Student: The target is a DUF4440 domain-containing protein from Pseudomonadota.

Target sequence: MSPHETDLATLRALNARFIHNFVTNDAAGHSTILHPDFIEIGTTGARQDRAAYLLEWASAFDPAVITYWDMRDENIAVYGDVALVRAATKWVRHGVTGMTCYTDTYLRVGAQWLCVQAQLTPVAEKNYPPDRTIVCEYHDGVQVAR

Starting minibinder: MLVRFKANGKQKFEILVSKAEGVEAKVVAAIFNANGQIVALSKILPLNKNSPKGAKLKIPLDDDKGDEFTLHIRIDVKDPSKASVKVKRLN

Backbone model:
């Protein structure tokens, strides 16, 4: 496998792990894939630092409230030691359906890719990526086979 | 909220949460090592409208090396002025 193909495979696995960590409230595991300088820019434009973001990750997902969560429309671009992981999440929370897209910026640090920034954007319904682009999905916090 | 400390054997922190009547909140805490990794994570403490004032959340750590750590506390509440925390080290 070429170095480029290896990087793509690693980043795909990290993106899936990113989603899994959220759905399982695995903030400790998630802290191992975030760069020390990590920042989230959320759907309102608010900035969160690394510690605040990880603590949100520890408590935000509740399968009694969030009945659907996926990752779809994945697009990954690698530029040497920098990578952009783009995807979208469709969600159902309290019976309300929405979608958020994101760009996660990764830096190569030693032998690892570490996420240094997450940038989130709400997606208008007319722009929802189609279901055929789903990579993984969770129903009531349980991943379904595809 | 952030509290820096050095570990000295078994440590326990009590996080006392105060909130206004009728307010809903959610509290969680984590201890980070010097490398930014989470080494202890509290339970999630939900505070509904009927929760007693002064609810407590505990987070233990067992480290006997004198290493430095930080305790971070998150309160999810609609109006931040309606809730507060105090931290007590129980040893």
């Amino acid at each position: 496998m070429s170095p480029h193909e290896t990087d793509l495979a690693t980043l795909r696995a990290l993106n899936a792990r990113f989603i899994h960590n959220f759905v399982t409230n695995d903030a400790a595991g998630h802290s191992t894939i975030l760069h020390p300088d990590f920042i989230e820019i959320g759907t309102t434009g608010a900035r969160q630092d690394r510690a605040a973001y990880l603590l949100e990750w520890a408590s935000a997902f509740d399968p009694a409230v969030i009945t659907y969560w996926d990752m779809r429309d994945e697009n990954i671009a690698v530029y040497g030691d920098v990578a952009l992981v783009r995807a979208a999440t469709k969600w159902v929370r309290h019976g309300v359906t929405g979608m958020t897209c994101y760009t996660d910026t990764y830096l190569r640090v030693g032998a690892q890719w570490l996420c240094v920034q997450a940038q989130l954007t709400p997606v208008a319904e007319k722009n929802y990526p189609p279901d055929r682009t789903i990579v993984c999905e969770y129903h009531d916090g349980v991943q379904v086979a595809r | 909220m952030l509290v820096r400390f050095k570990a000295n054997g078994k440590q326990k922190f009590e996080i006392l949460v105060s909130k206004a009547e009728g307010v809903e909140a959610k509290v969680v805490a984590a201890i980070f090592n010097a490398n930014g990794q989470i080494v202890a994570l509290s339970k999630i403490l939900p505070l509904n409208k009927n929760s007693p004032k002064g609810a407590k959340l505990k987070i233990p750590l067992d480290d006997d090396k004198g290493d430095e750590f930080t305790l971070h506390i998150r309160i999810d509440v609609k109006d931040p002025s309606k809730a507060s925390v105090k931290v007590k080290r129980l040893n």

Tutor: All structures and binding effects here are computed predictions, which only experiments could confirm.

Student: What does p.Phe32Lys do to the binder?

Tutor: Phe32, on strand 3, rests against target Ala51 and Leu54. The calculation strongly disfavors this mutant, so the starting design remains the template, our best so far. No reliable binding arrangement emerges, probably because a charged lysine suits that nonpolar patch poorly.

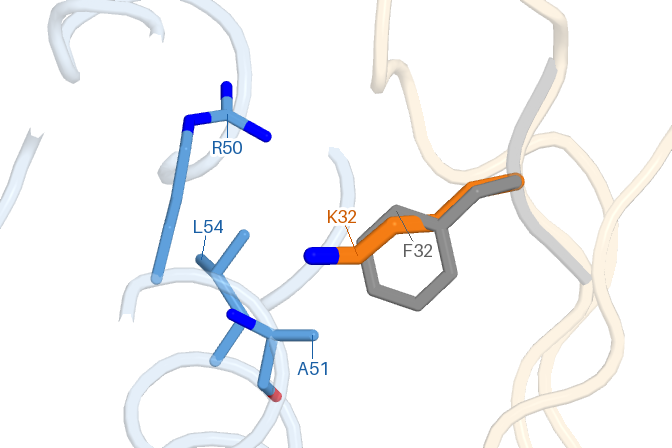
p.Phe32Lys is overlaid on the template's pose near target Arg50, Ala51 and Leu54, with the old side chain gray, the new orange and target residues blue. Throughout, dashed lines are the polar contacts of just the one model drawn; the discussion ignores those that don't recur across predictions.

Student: And p.Ala30Gly?

Tutor: Ala30, on the same strand, contacts target Leu55. Glycine is superior by the score and enters the template. It only grazes Leu55; losing the methyl group may let the target helix settle more comfortably.

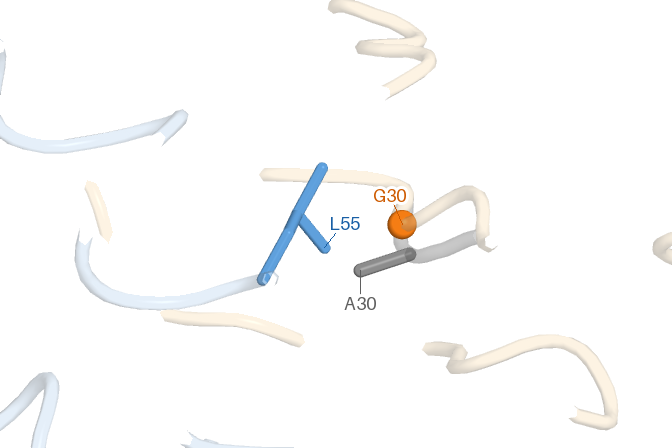
p.Ala30Gly is shown beside target Leu55.

Student: How about p.Phe32Ile/p.Arg74Met?

Tutor: Phe32 covers target Ala51 and Leu54. Arg74, on strand 7, hydrogen-bonds to target Gln48 and the Ala52 backbone, and lies against Leu55 and Glu56. The pair is far inferior by the score, with no dependable pose. Methionine cannot replace those hydrogen bonds, but the ring is gone too, so the blame cannot be divided.

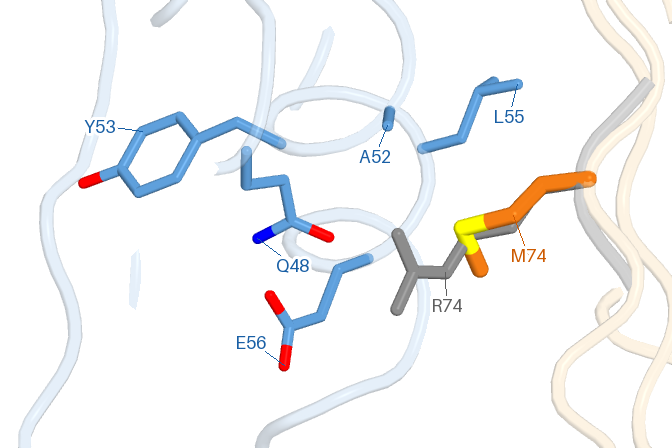
p.Arg74Met is overlaid on the template's pose near target Gln48, Ala52, Leu55 and Glu56.

Student: What happens with p.Leu41Gly?

Tutor: Leu41, on strand 4, touches target Ala58. This substitution is heavily disfavored by the calculation, and the binder's placement becomes uncertain. Glycine removes a hydrophobic side chain and may also loosen the strand.

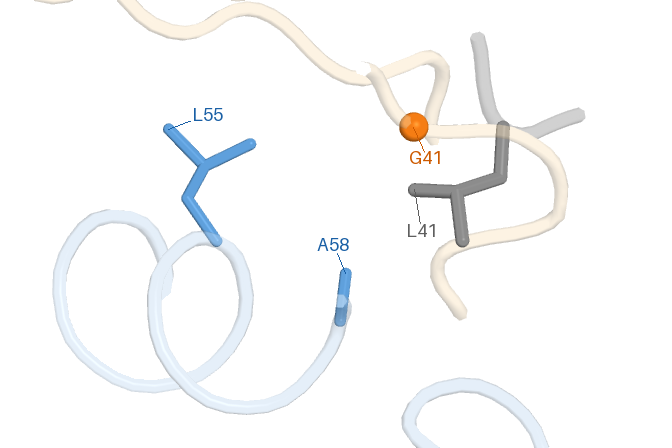
p.Leu41Gly appears with target Leu55 and Ala58.

Student: And p.Val28Lys?

Tutor: Val28, on strand 3, meets target Leu55. The mutant is inferior by the score. Lysine still reaches Leu55, but binder Arg74 loses contact with target Glu56. Lysine's hydrocarbon stem may partly stand in for valine while its charge fits less well.

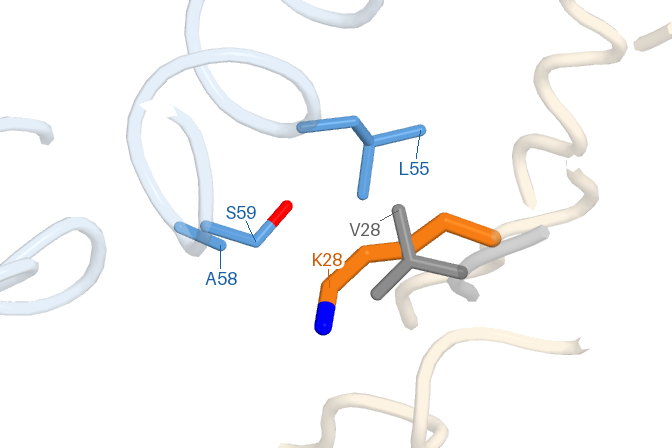
p.Val28Lys is drawn with target Leu55, Ala58 and Ser59.

Student: What of p.Phe32Leu/p.Leu41Arg?

Tutor: Phe32 sits on target Ala51 and Leu54, and Leu41 on target Ala58. The calculation disfavors the pair by a wide margin, giving no trustworthy complex. The missing ring, the charge at a nonpolar contact, or both could be responsible.

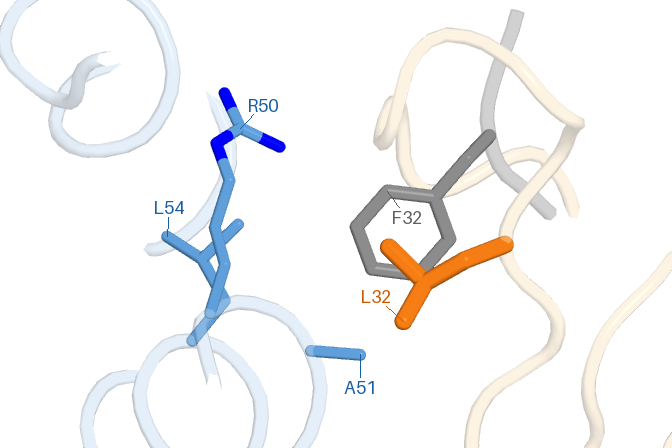
p.Phe32Leu is shown near target Arg50, Ala51 and Leu54.

Student: How does p.Gly36Thr/p.His72Phe fare?

Tutor: Gly36, in a loop, makes a backbone hydrogen bond to target Arg50, while His72, on strand 7, touches target Ala51. By the score, this mutant is greatly inferior. It cannot be placed confidently: threonine might strain the loop, or phenylalanine might crowd the target helix.

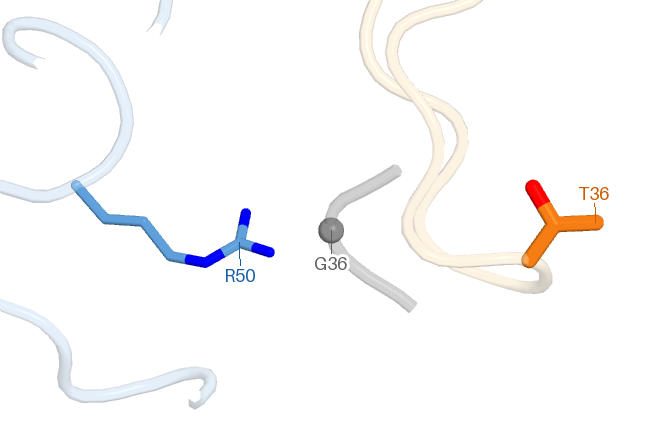
p.Gly36Thr is overlaid on the template's pose beside target Arg50.

Student: And p.Ile44Val?

Tutor: Ile44, a loop residue, contacts target Ser59. The calculation favors valine, which joins the template. It touches target Ala58 as well as Ser59, suggesting that the shorter side chain nestles closer.

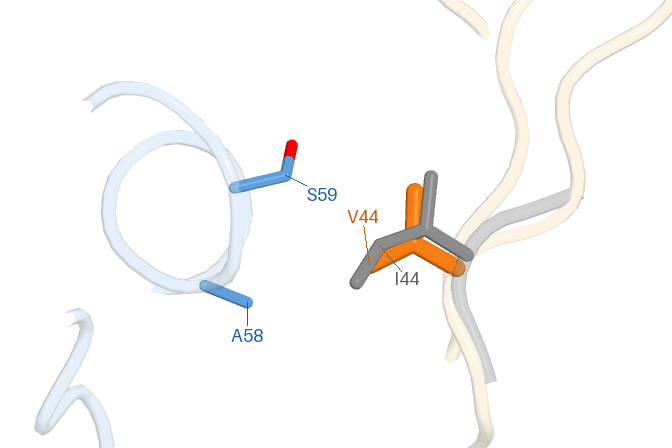
p.Ile44Val appears with target Ala58 and Ser59.

Student: What about p.Val28Glu/p.Ala29Thr?

Tutor: On strand 3, Val28 leans on target Leu55, which Ala29 merely brushes. The mutant is sharply disfavored by the calculation and has no convincing pose. A carboxylate near target Leu55 and Glu56 is plausibly costly, though threonine may contribute.

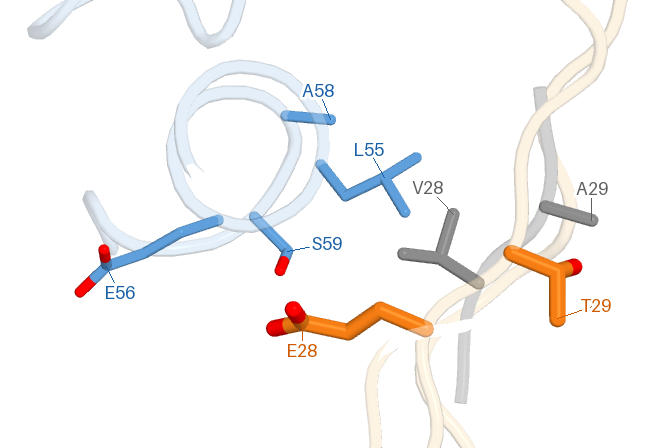
p.Val28Glu/p.Ala29Thr is drawn with target Leu55, Glu56, Ala58 and Ser59.

Student: What does p.Ile38Val do?

Tutor: Ile38, in a loop, lies against target Ala27, Ala28 and Ser31, with a backbone hydrogen bond to Ser31. Valine comes out inferior by the score. It keeps those contacts and adds target Leu54, but binder Lys26 loses a hydrogen bond to target Ser59. The smaller side chain may shift how the binder sits.

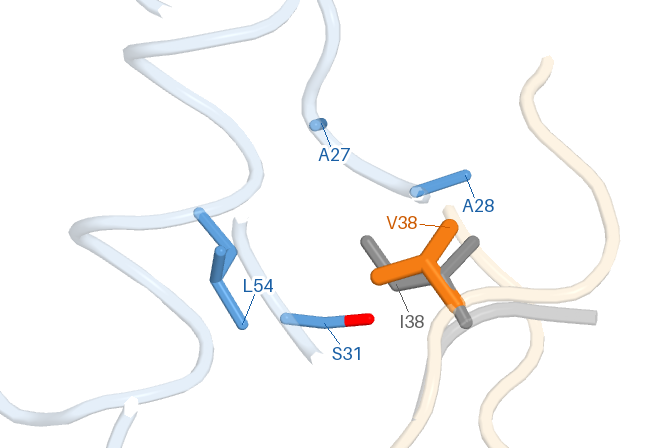
p.Ile38Val is shown among target Ala27, Ala28, Ser31 and Leu54.

Student: And p.Phe32Ile alone?

Tutor: This replaces the ring over target Ala51 and Leu54. The calculation strongly disfavors it, and no reliable arrangement is found even with binder Arg74 intact. Hydrophobicity alone seems insufficient; the ring's reach and flat shape probably matter.

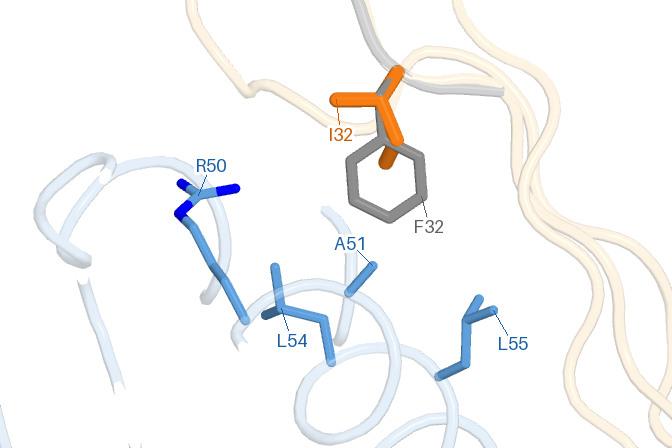
p.Phe32Ile is overlaid on the template's pose near target Ala51, Leu54 and Leu55.

Student: How about p.Gln37Leu/p.Ile75Val?

Tutor: Gln37, in a loop, touches target Thr32; Ile75, on strand 7, has no consistent target contact. The mutant is about level by the score, so the template stays. Leucine keeps the Thr32 contact, which apparently needs no amide, and binder Ile38 gains one with target Leu54.

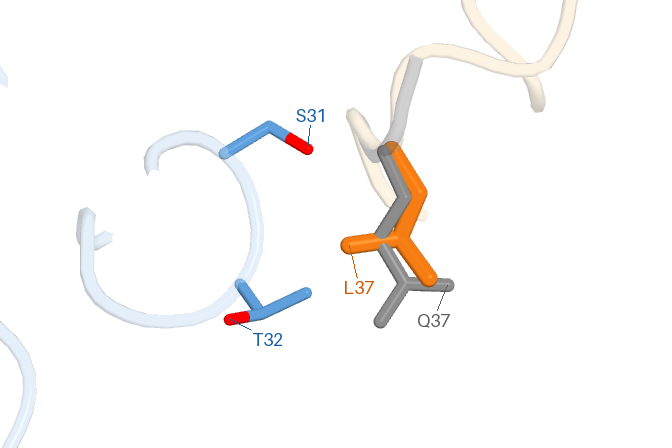
p.Gln37Leu appears beside target Ser31 and Thr32.

Student: What happens with p.Gly36Asn/p.Ile73Val?

Tutor: Gly36 bonds through its backbone to target Arg50, and Ile73, on strand 7, skims target Leu55. This pair is disfavored by the calculation. Both interactions persist and binder Ile38 gains target Leu54, but binder Lys26 loses its bond to target Ser59, and binder Gln37 leaves target Thr32. The loop may prefer glycine's flexibility, although neither substitution is isolated.

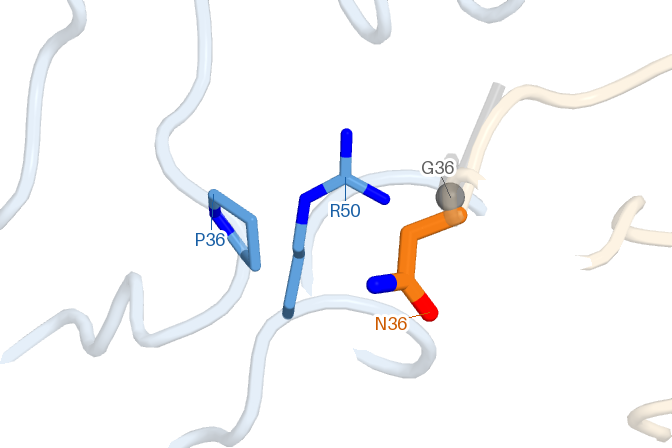
p.Gly36Asn is drawn with target Pro36 and Arg50.

Student: And p.Pro46Lys/p.Pro60Ser?

Tutor: These prolines, on strands 5 and 6, make no lasting contact with the target. The mutant is superior by the score and becomes the template. The new residues make none either, but binder Lys26 now rests against target Ser59, while binder Gln37 loses target Thr32. Proline lacks a backbone amide hydrogen, so either replacement might improve strand pairing.

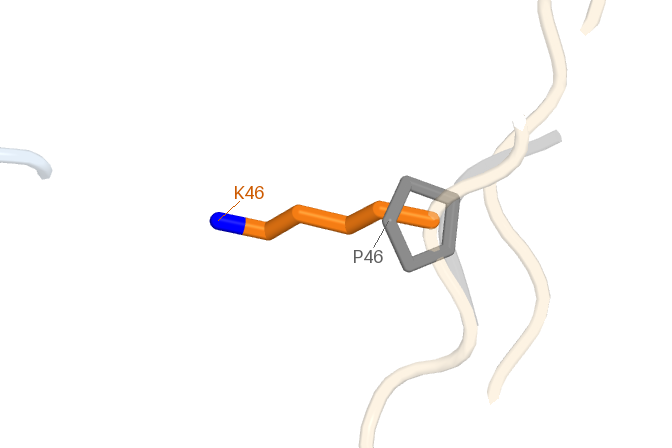
p.Pro46Lys is shown with no target residue near enough to draw.

Student: What of p.Leu2Ala/p.Ile73Leu?

Tutor: Leu2, on strand 1, has no stable target contact, and Ile73 hardly reaches target Leu55. The calculation favors this mutant, so both substitutions are carried forward. Neither position engages the target more than before, though binder Gln37 regains target Thr32. The contacts offer little explanation.

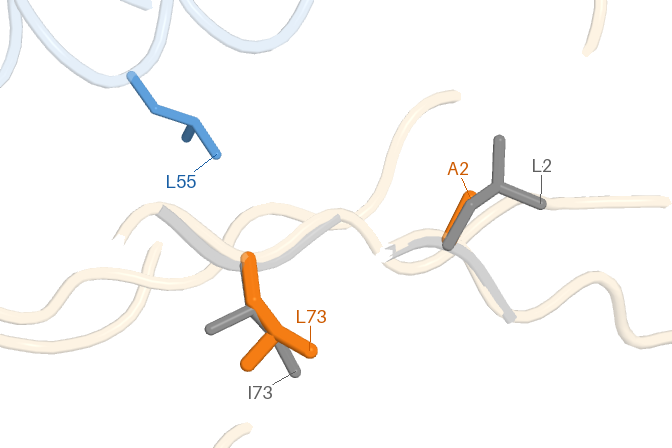
p.Leu2Ala/p.Ile73Leu appears with target Leu55.

Student: And p.Phe32Ala?

Tutor: In this template, Phe32 spans target Ala51, Leu54 and Leu55. Alanine is far inferior by the score. It holds no steady contact, binder Gln37 loses target Thr32, and binder Ile38 trades target Ala27 for Leu54. A methyl group presumably cannot fill the space the ring leaves.

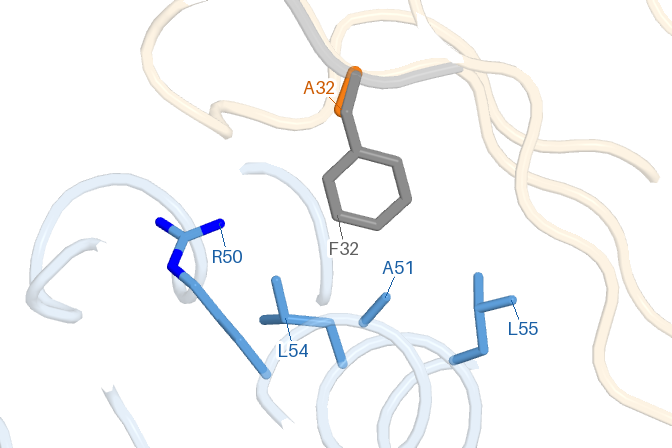
p.Phe32Ala is shown near target Arg50, Ala51, Leu54 and Leu55.

Student: Which design is best overall?

Tutor: The one carrying p.Leu2Ala/p.Ala30Gly/p.Ile44Val/p.Pro46Lys/p.Pro60Ser/p.Ile73Leu. It is far superior to the start by the score, and its interface is predicted with confidence.

Its sequence: MAVRFKANGKQKFEILVSKAEGVEAKVVAGIFNANGQIVALSKVLKLNKNSPKGAKLKISLDDDKGDEFTLHLRIDVKDPSKASVKVKRLN

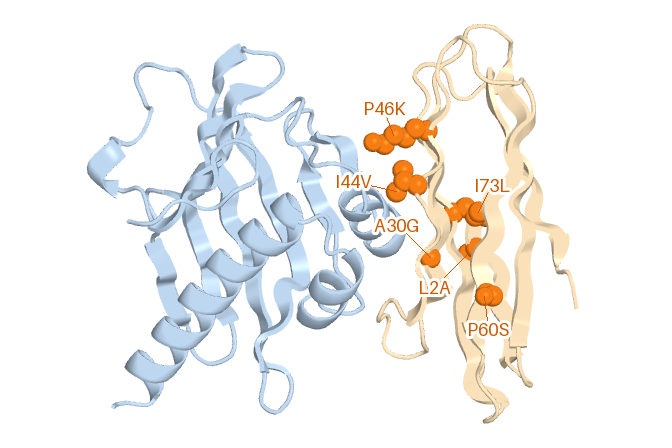
The whole final complex shows the target in pale blue and the binder in pale orange, with side chains that differ from the start as orange spheres.

Student: So what does this target want from a binder?

Tutor: The predictions favor nonpolar cover for the target's helical face of Ala51, Leu54, Leu55 and Ala58. The binder supplies it with an aromatic Phe32 and aliphatic Val28 and Leu41, alongside His72. Binder Ile38 covers target Ala27, Ala28 and Ser31, and is preferred over valine. Smaller residues are favored at two binder positions, glycine at 30 and valine at 44.

Around this patch, modelled hydrogen bonds join binder Lys26 to target Ser59, the binder Gly36 backbone to target Arg50, and binder Arg74 to target Gln48 and the Ala52 backbone, though no mutant isolates their value. Replacing the binder's strand prolines at 46 and 60 is favored as a pair, as is alanine at 2 with leucine at 73. The predictions argue against giving up the ring at binder position 32, putting a charge at 28, or stripping the side chain from 41.